User: The site I'm looking at has a phenylalanine right beside a glycine on one helix. It belongs to subunit F of a bacterial V-type ATP synthase, and the binder is an 81-residue minibinder.

Target: MAVITDAETATGFRLAGVEVHEASDPQAALPHLRALVAADYGLVAVNESLLKGTEDEVSRLMRDRDLPIIIPFPAPQEHLESGEDYIARLVKEHIGFYVKLR

Starting binder: MSKKEAKKELKELLEEAKKELEKIAKEILKIYKEYRKEQRKKGERPYFSPEGSEEVIKAAHKFVSLPYELQEEFKEIVKKL

Predicted structure:
Amino acid sequence: MAVITDAETATGFRLAGVEVHEASDPQAALPHLRALVAADYGLVAVNESLLKGTEDEVSRLMRDRDLPIIIPFPAPQEHLESGEDYIARLVKEHIGFYVKLR
Amino acid sequence: MSKKEAKKELKELLEEAKKELEKIAKEILKIYKEYRKEQRKKGERPYFSPEGSEEVIKAAHKFVSLPYELQEEFKEIVKKL
Repeated sequence: MAVITDAETATGFRLAGVEVHEASDPQAALPHLRALVAADYGLVAVNESLLKGTEDEVSRLMRDRDLPIIIPFPAPQEHLESGEDYIARLVKEHIGFYVKLR
Repeated sequence: MSKKEAKKELKELLEEAKKELEKIAKEILKIYKEYRKEQRKKGERPYFSPEGSEEVIKAAHKFVSLPYELQEEFKEIVKKL
């Protein structure tokens, strides 16, 4: 498993011993995601802000693939969401799971 | 509390966190693989469905929430240094 996020949110994942790839914007995140897909990762968590505007490219990358499971997550400074609200938003948006399934 | 004791607490926290994250990640993969197996058994192409994905999403939320909880515990331990 691995994480793609910005430098500010990377700290918690690194403290937990998770592989982290830092990116400052969606275009910088895309090469990391391509590399992780090619390396047969099972799970990749991505700061949702780093997926903006690259949805079509990620969808093409994941065509005919079941893995990795791509999980978008909110930045900590947007901690107004409850766990239940976060789940509801992911279901409504379908971004992470649609990309994975398609 | 001594610096030696705080470093021990921090090391134990990090080890437990790694094990819990690995457990949650395996849980996500297991649930997803079962979903895919059922879709293949029906001869259907996999598709995303809110009903079919709810358990995966709940496990994913646990996975992404844990590192933020750890940051708060880490800050408390560091204050004792």

How do they meet?

Advisor: All structures and outcomes here are computed predictions, with no assay behind them. Two binder helices, joined by a loop, lie across that phenylalanine, target F13, and nearby strand residues, including M1, L43, I69 and I71. Each trial makes substitutions in the reference, the best binder so far.

User: What does L29I+F48V+Y68F do? Binder L29 starts against target G42 and I69, F48 against H94 and Y98, and Y68 against P76.

Advisor: It is expected to help, and becomes the reference. I29 keeps G42, V48 only grazes target K100, and F68 reaches T9 and L80 as well as P76. Losing the hydroxyl may suit that largely nonpolar patch, though no substitution is tested alone.

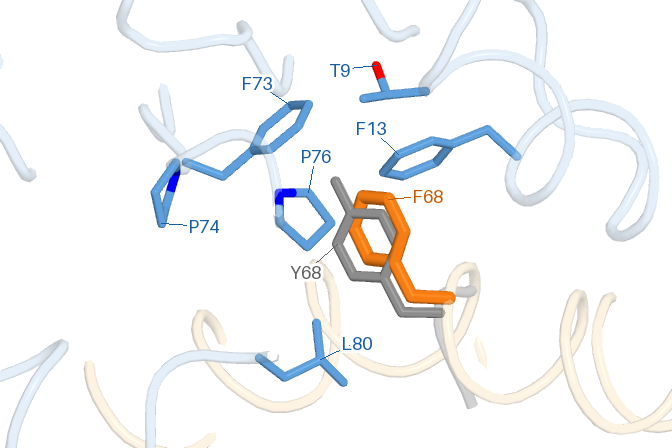
Y68F near target T9, P76 and L80, with the old side chain gray, the new one orange and target residues blue. Throughout, dashed lines are the polar contacts of just the one model drawn; the text counts only contacts that most of the models share.

User: And A17Y+V64Y+Q71L? A17 brushes target A16, V64 rests on F73, and Q71 on T11.

Advisor: This is a poorer predicted binder. Y64 adds target P74 and Y86, but Y17 finds no steady partner, L71 makes only glancing contact, and the binder shifts. The larger rings may be hard to accommodate.

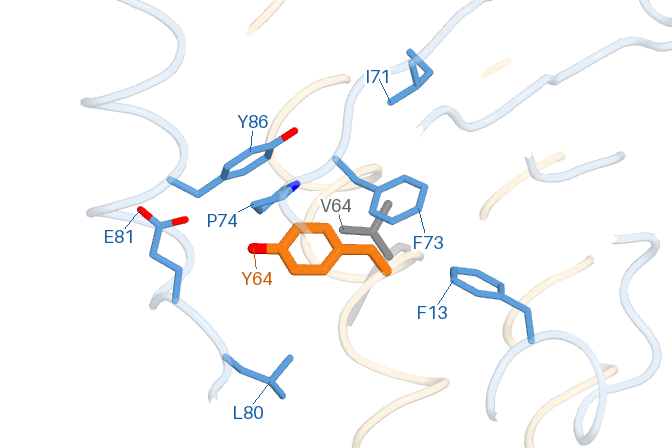
V64Y near target F73, P74 and Y86.

User: What about P46M+P50S+L70N? P46 grazes target K100, P50 meets L90, and L70 covers L15 and A16.

Advisor: Expect it to hurt badly. No reliable binding arrangement emerges. Removing two prolines could loosen the loop, and asparagine is a polar replacement on a hydrophobic patch.

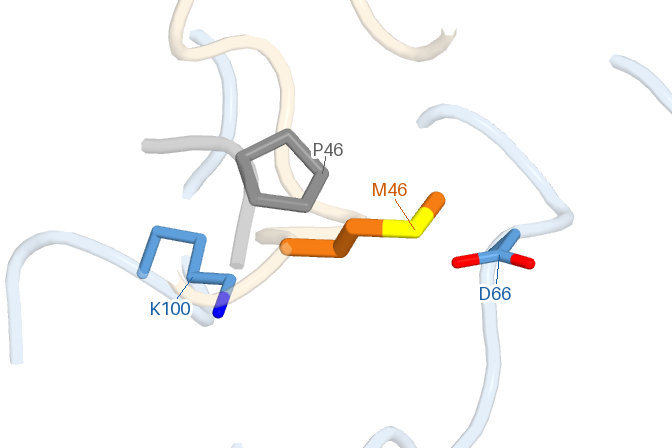
P46M, overlaid on the earlier pose, near target D66 and K100.

User: How does V48P+P67S fare? V48 hardly reaches target K100, while P67 sits on G12 and F13.

Advisor: It is a much poorer predicted binder, with no trustworthy placement. Proline may distort the loop, or serine may be too polar for that spot.

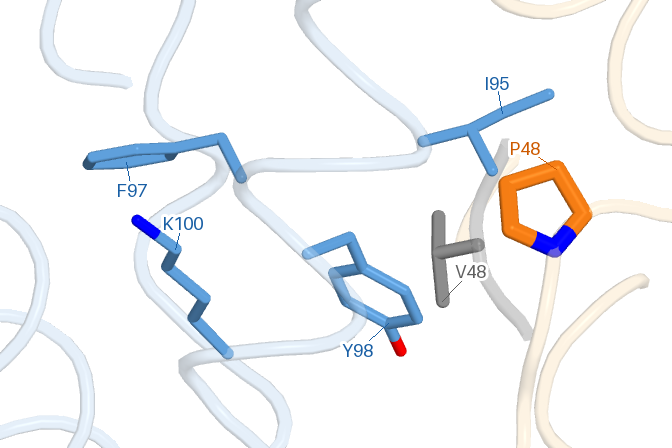
V48P near target F97, Y98 and K100.

User: And E51K+I57T+F74V? E51 skims target V91, I57 contacts I87, and F74 contacts L15.

Advisor: Predicted binding is about unchanged, and the reference stays. The binder shifts, K51 has no stable partner, and T57 and V74 only brush target H94 and L15. The contacts don't explain why these losses cost so little.

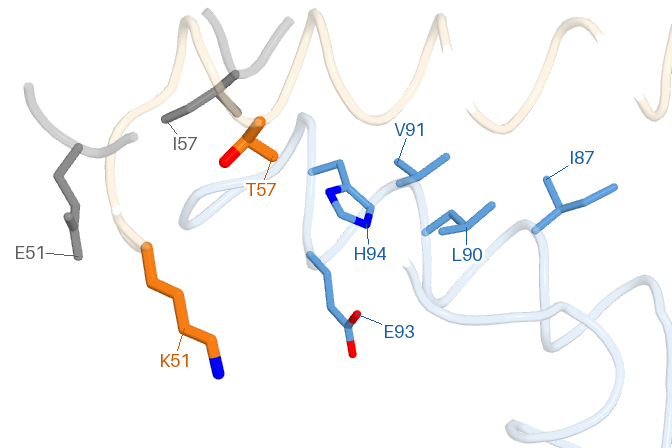
I57T+E51K near target I87, V91 and H94.

User: What of I57L+E69A+Q71A? I57 lies on target I87 and Q71 on T11, while E69 has no regular partner.

Advisor: It is expected to hurt greatly. The binder cannot be placed with confidence, leaving no contacts to explain why such mild substitutions fare this way.

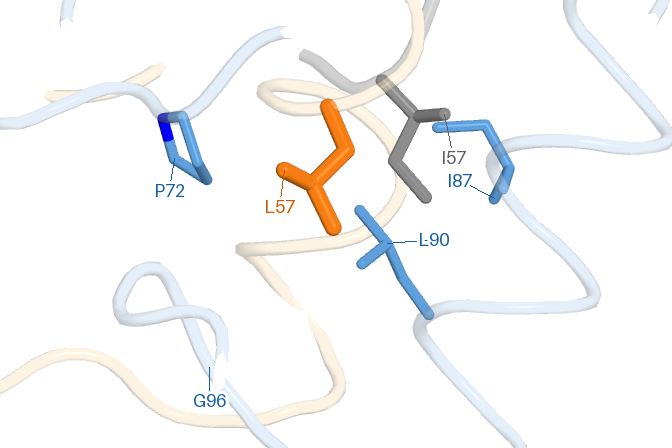
I57L near target I87 and L90.

User: Then L21E+E22K+V64A? L21 touches target A16, E22 touches M1, and V64 touches F73.

Advisor: The result is a far poorer predicted binder, without a dependable pose. One plausible cause is the charge at binder position 21, which faces nonpolar surface and would be costly to bury.

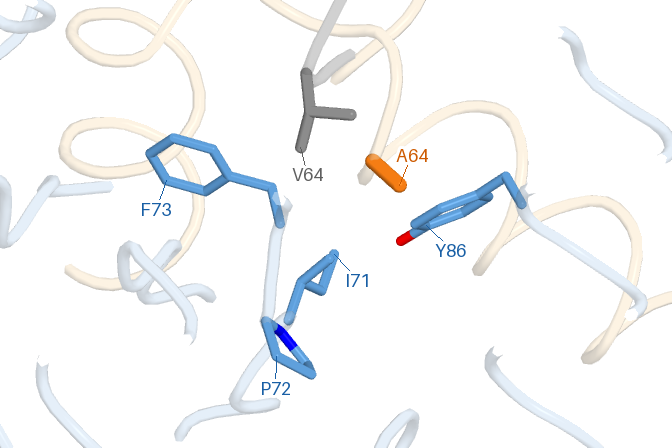
V64A, overlaid on the earlier pose, near target I71, F73 and Y86.

User: What happens with E44I+R45E+F74Y? Neither E44 nor R45 holds a steady target contact, and F74 lies on target L15.

Advisor: This is a better predicted binder and the new reference. Y74 keeps L15, and the two loop residues still lack steady partners, so the contacts leave the gain unexplained.

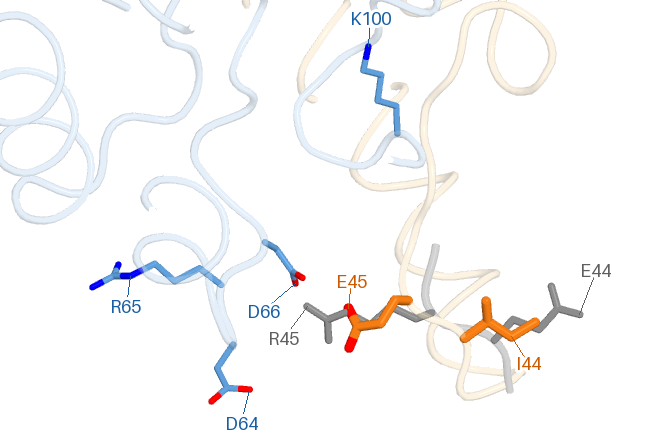
R45E+E44I near target D64, R65, D66 and K100.

User: And I28L+S65W? I28 contacts target L43 and I71, and S65 just reaches L80.

Advisor: The pair is expected to hurt. W65 gains target P76, G83 and Y86, but the binder moves and L28 loses L43. The bulky ring may win its contacts at the expense of the fit elsewhere.

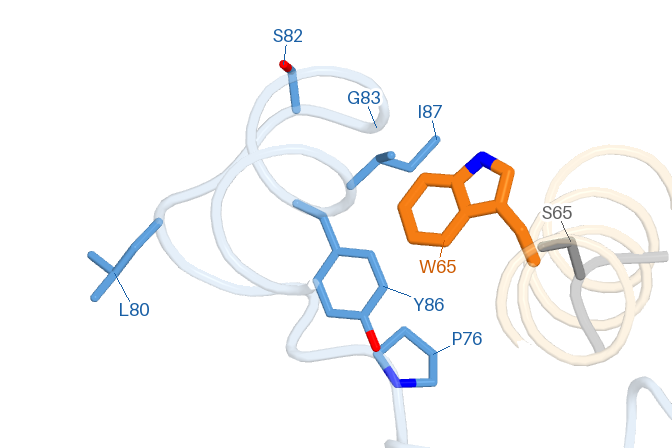
S65W near target P76, G83 and Y86.

User: How about A25V+P67V? A25 grazes target M1 and L43, and P67 covers G12 and F13.

Advisor: Predicted binding is much poorer. V25 meets M1 and V67 keeps both partners, but the pose changes, and binder I29 leaves target G42. Branched valines may crowd these close approaches, particularly over G12, which has no side chain.

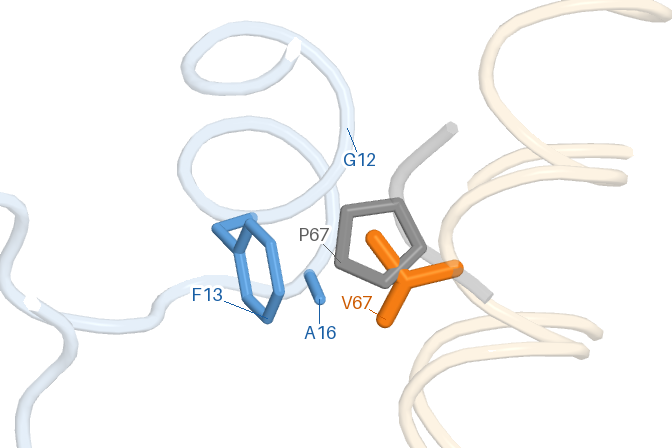
P67V near target G12, F13 and A16, with the old binder overlaid on the new pose.

User: What does P46V+P50I+F68Y give? P46 skims target V99, P50 meets V91, and F68 now spans T9, F13, F73, P76 and L80.

Advisor: A far poorer predicted binder. The pose shifts, V46 has no steady partner, I50 moves to target I71, and Y68 retains only P76. The hydroxyl may keep the ring out of its hydrophobic patch, though the lost prolines could also matter.

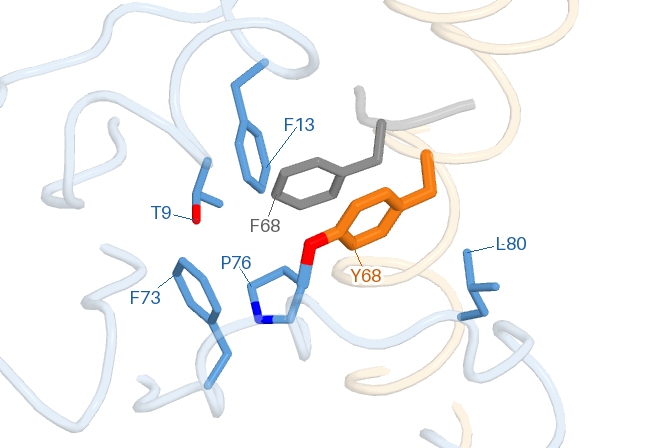
F68Y near target F13, F73 and P76.

User: And V48F+S65P? V48 now lies against target F97 and V99, and S65 brushes L80.

Advisor: It is expected to hurt severely, and no convincing complex forms. Proline lacks the backbone NH that a helix uses for hydrogen bonding, so it may disturb the binder's second helix. The larger residue at 48 could contribute too.

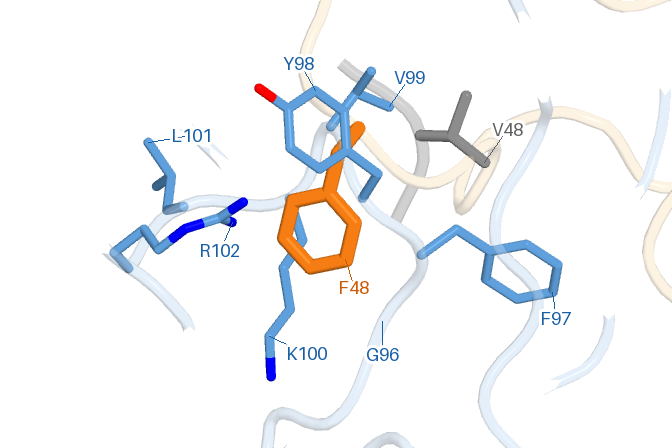
V48F, overlaid on the earlier pose, near target F97, Y98 and V99.

User: What about Y32M+F63L? Y32 rests on target L67 and I69, and F63 on M1, L43 and A45.

Advisor: It is a far better predicted binder and becomes the reference. M32 keeps I69, and L63 keeps M1 and L43. The binder resettles: its R36 trades a salt bridge with target D66 for a hydrogen bond to that residue's backbone, and its V48 reaches target M62. Slimmer side chains may let the helices seat better against the strands.

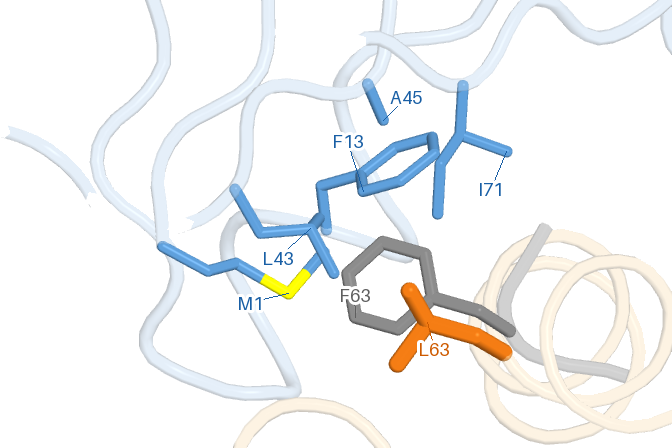
F63L near target M1, L43 and A45.

User: And V48F+S49E+F68Y? V48 contacts target M62, I70 and F97, S49 grazes I70, P72 and Y98, and F68 covers T9, F13, F73 and P76.

Advisor: This should hurt predicted binding considerably. F48 keeps only F97, and E49 has no steady partner. Y68 hydrogen-bonds to the target's P74 backbone and touches T9, Q77 and L80, but leaves F13, F73 and P76. The new bond apparently cannot repay the packing lost here and in the loop.

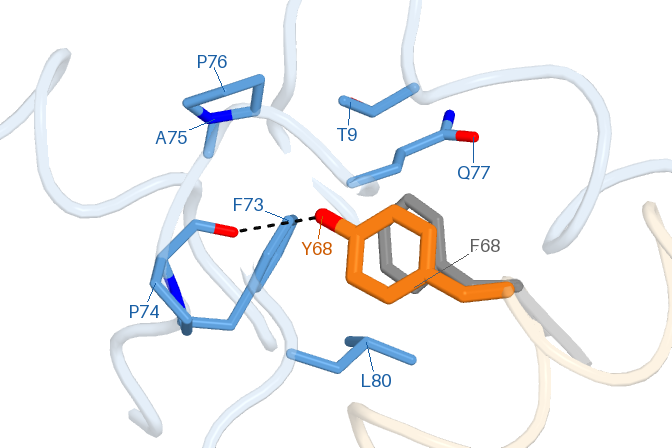
F68Y near target T9, P74, Q77 and L80.

User: How does L63F+Q71K do? L63 sits on target M1 and L43, and Q71 on T11.

Advisor: It makes a much poorer predicted binder. K71 keeps T11, and F63 adds target F13 and A45. The ring may be too bulky despite touching more, though lysine could share the blame.

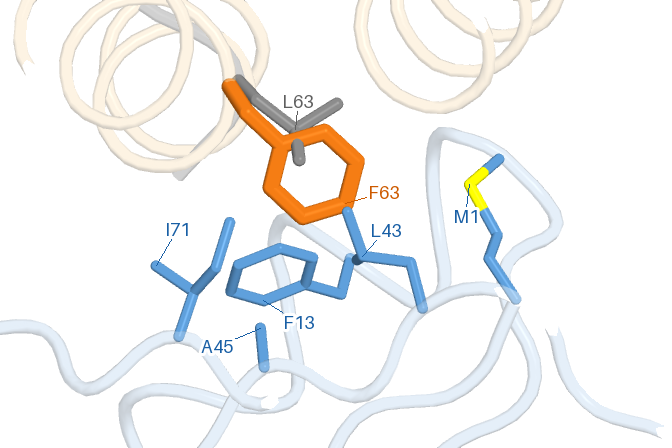
L63F near target M1, F13, L43 and A45.

User: What of L14R+L63F+V64A? L14 touches target L15, L63 touches M1 and L43, and V64 touches I71 and F73.

Advisor: The combination is expected to hurt. R14 hydrogen-bonds to the L15 backbone, but F63 loses L43 while reaching target V3, F13 and A45, and A64 trades I71 for P74. The ring at 63 is again a suspect.

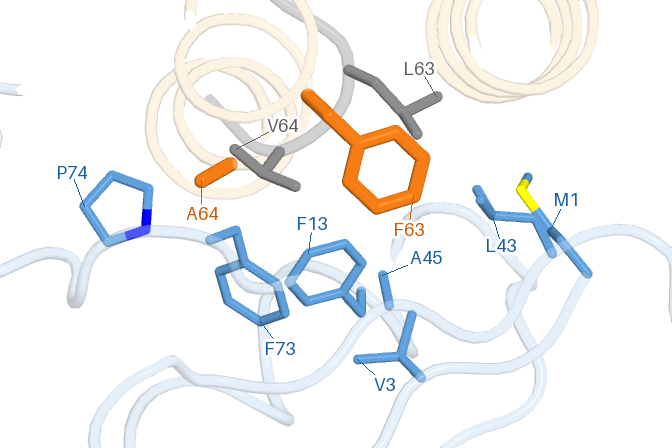
L63F+V64A near target M1, F13, L43 and F73.

User: And P67A+Q71K+Y74H? P67 lies on target G12 and F13, Q71 on T11, and Y74 on L15.

Advisor: It is expected to make little difference, so the reference stands. All three keep their partners, and K71 adds a hydrogen bond to the target's E8 backbone. Alanine seems small and nonpolar enough for position 67. Lysine's tolerance here also points toward L63F as the problem in their earlier pairing.

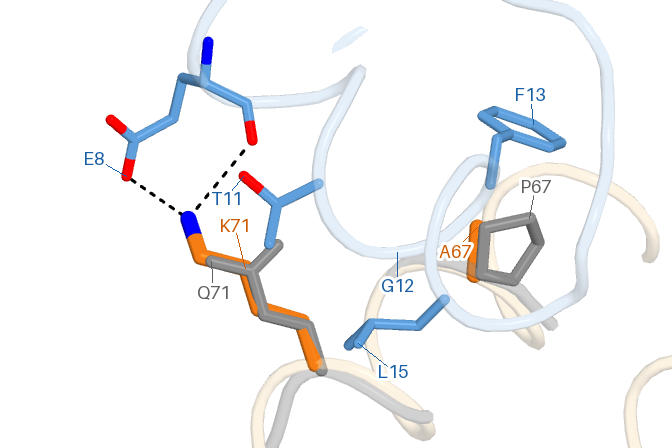
Q71K+P67A near target E8, T11, G12 and F13.

User: What does I29L+R36K+K37Q do? I29 contacts target G42, L43 and L67. R36 lies against D66 and I69 and hydrogen-bonds to the D66 and P68 backbones, while K37 grazes D66.

Advisor: It is expected to hurt a great deal. The binder shifts, L29 loses L67, and Q37 has no steady partner. K36 keeps the D66 hydrogen bond and adds a salt bridge, but loses P68 and I69. Lysine probably cannot bridge backbone groups as arginine's broad tip does.

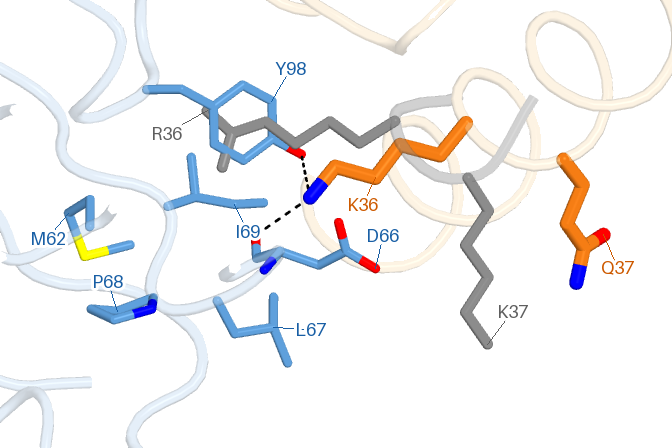
R36K+K37Q near target D66, P68 and I69.

User: And L14A+L21D+K33I? L14 rests on target L15, L21 on M1, and K33 on L67.

Advisor: This is a far poorer predicted binder. I33 keeps L67, but A14 only brushes L15 and A16, and D21 scarcely reaches M1. Lost hydrophobic packing and another acid at 21 are likely causes.

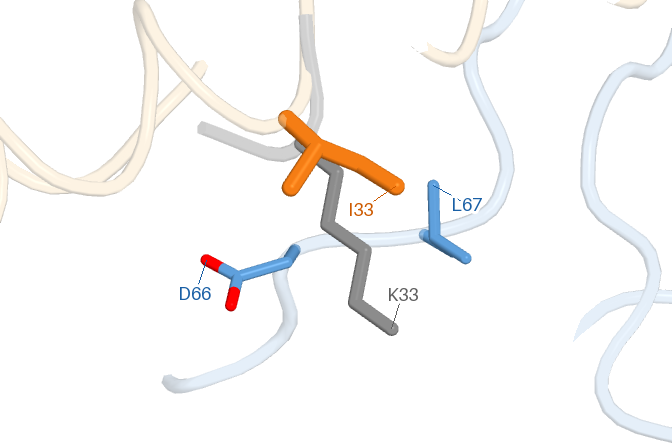
K33I near target D66 and L67.

User: Which design is best overall, and what does this target want?

Advisor: The best carries L29I+F48V+Y68F, E44I+R45E+F74Y and Y32M+F63L. It is a far better predicted binder than the start, with a confidently modelled interface.

Final binder: MSKKEAKKELKELLEEAKKELEKIAKEIIKIMKEYRKEQRKKGIEPYVSPEGSEEVIKAAHKLVSLPFELQEEYKEIVKKL

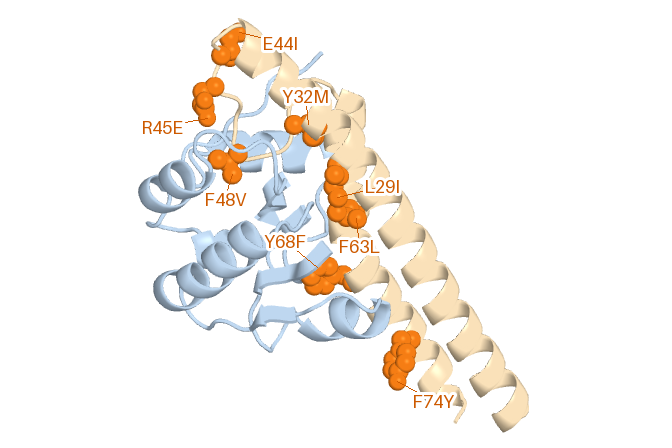
The final complex, with the target pale blue, the binder pale orange and side chains that differ from the start as orange spheres.

Since substitutions come in groups, preferences at single positions are inferences. The predictions favor medium-sized hydrophobic side chains against the target's strands: binder L21 and L63 on M1, I28 and I29 on L43, M32 on I69, and V64 on I71 and F73. The binder's loop does best with valine at 48 and its prolines intact.

Around target F13, they favor proline or alanine at binder position 67 and phenylalanine at 68, with binder L14 and L70 covering target L15. At the polar edge, they favor arginine at 36 for the target backbone, while binder R40 pairs with target D64 and D66.

They disfavor acids at binder position 21, large rings at 48 and 63 to 65, proline at 65, serine or valine at 67, and tyrosine at 68. Extra contacts often accompany poorer predicted binding here, so a side chain's fit appears to matter more than its reach.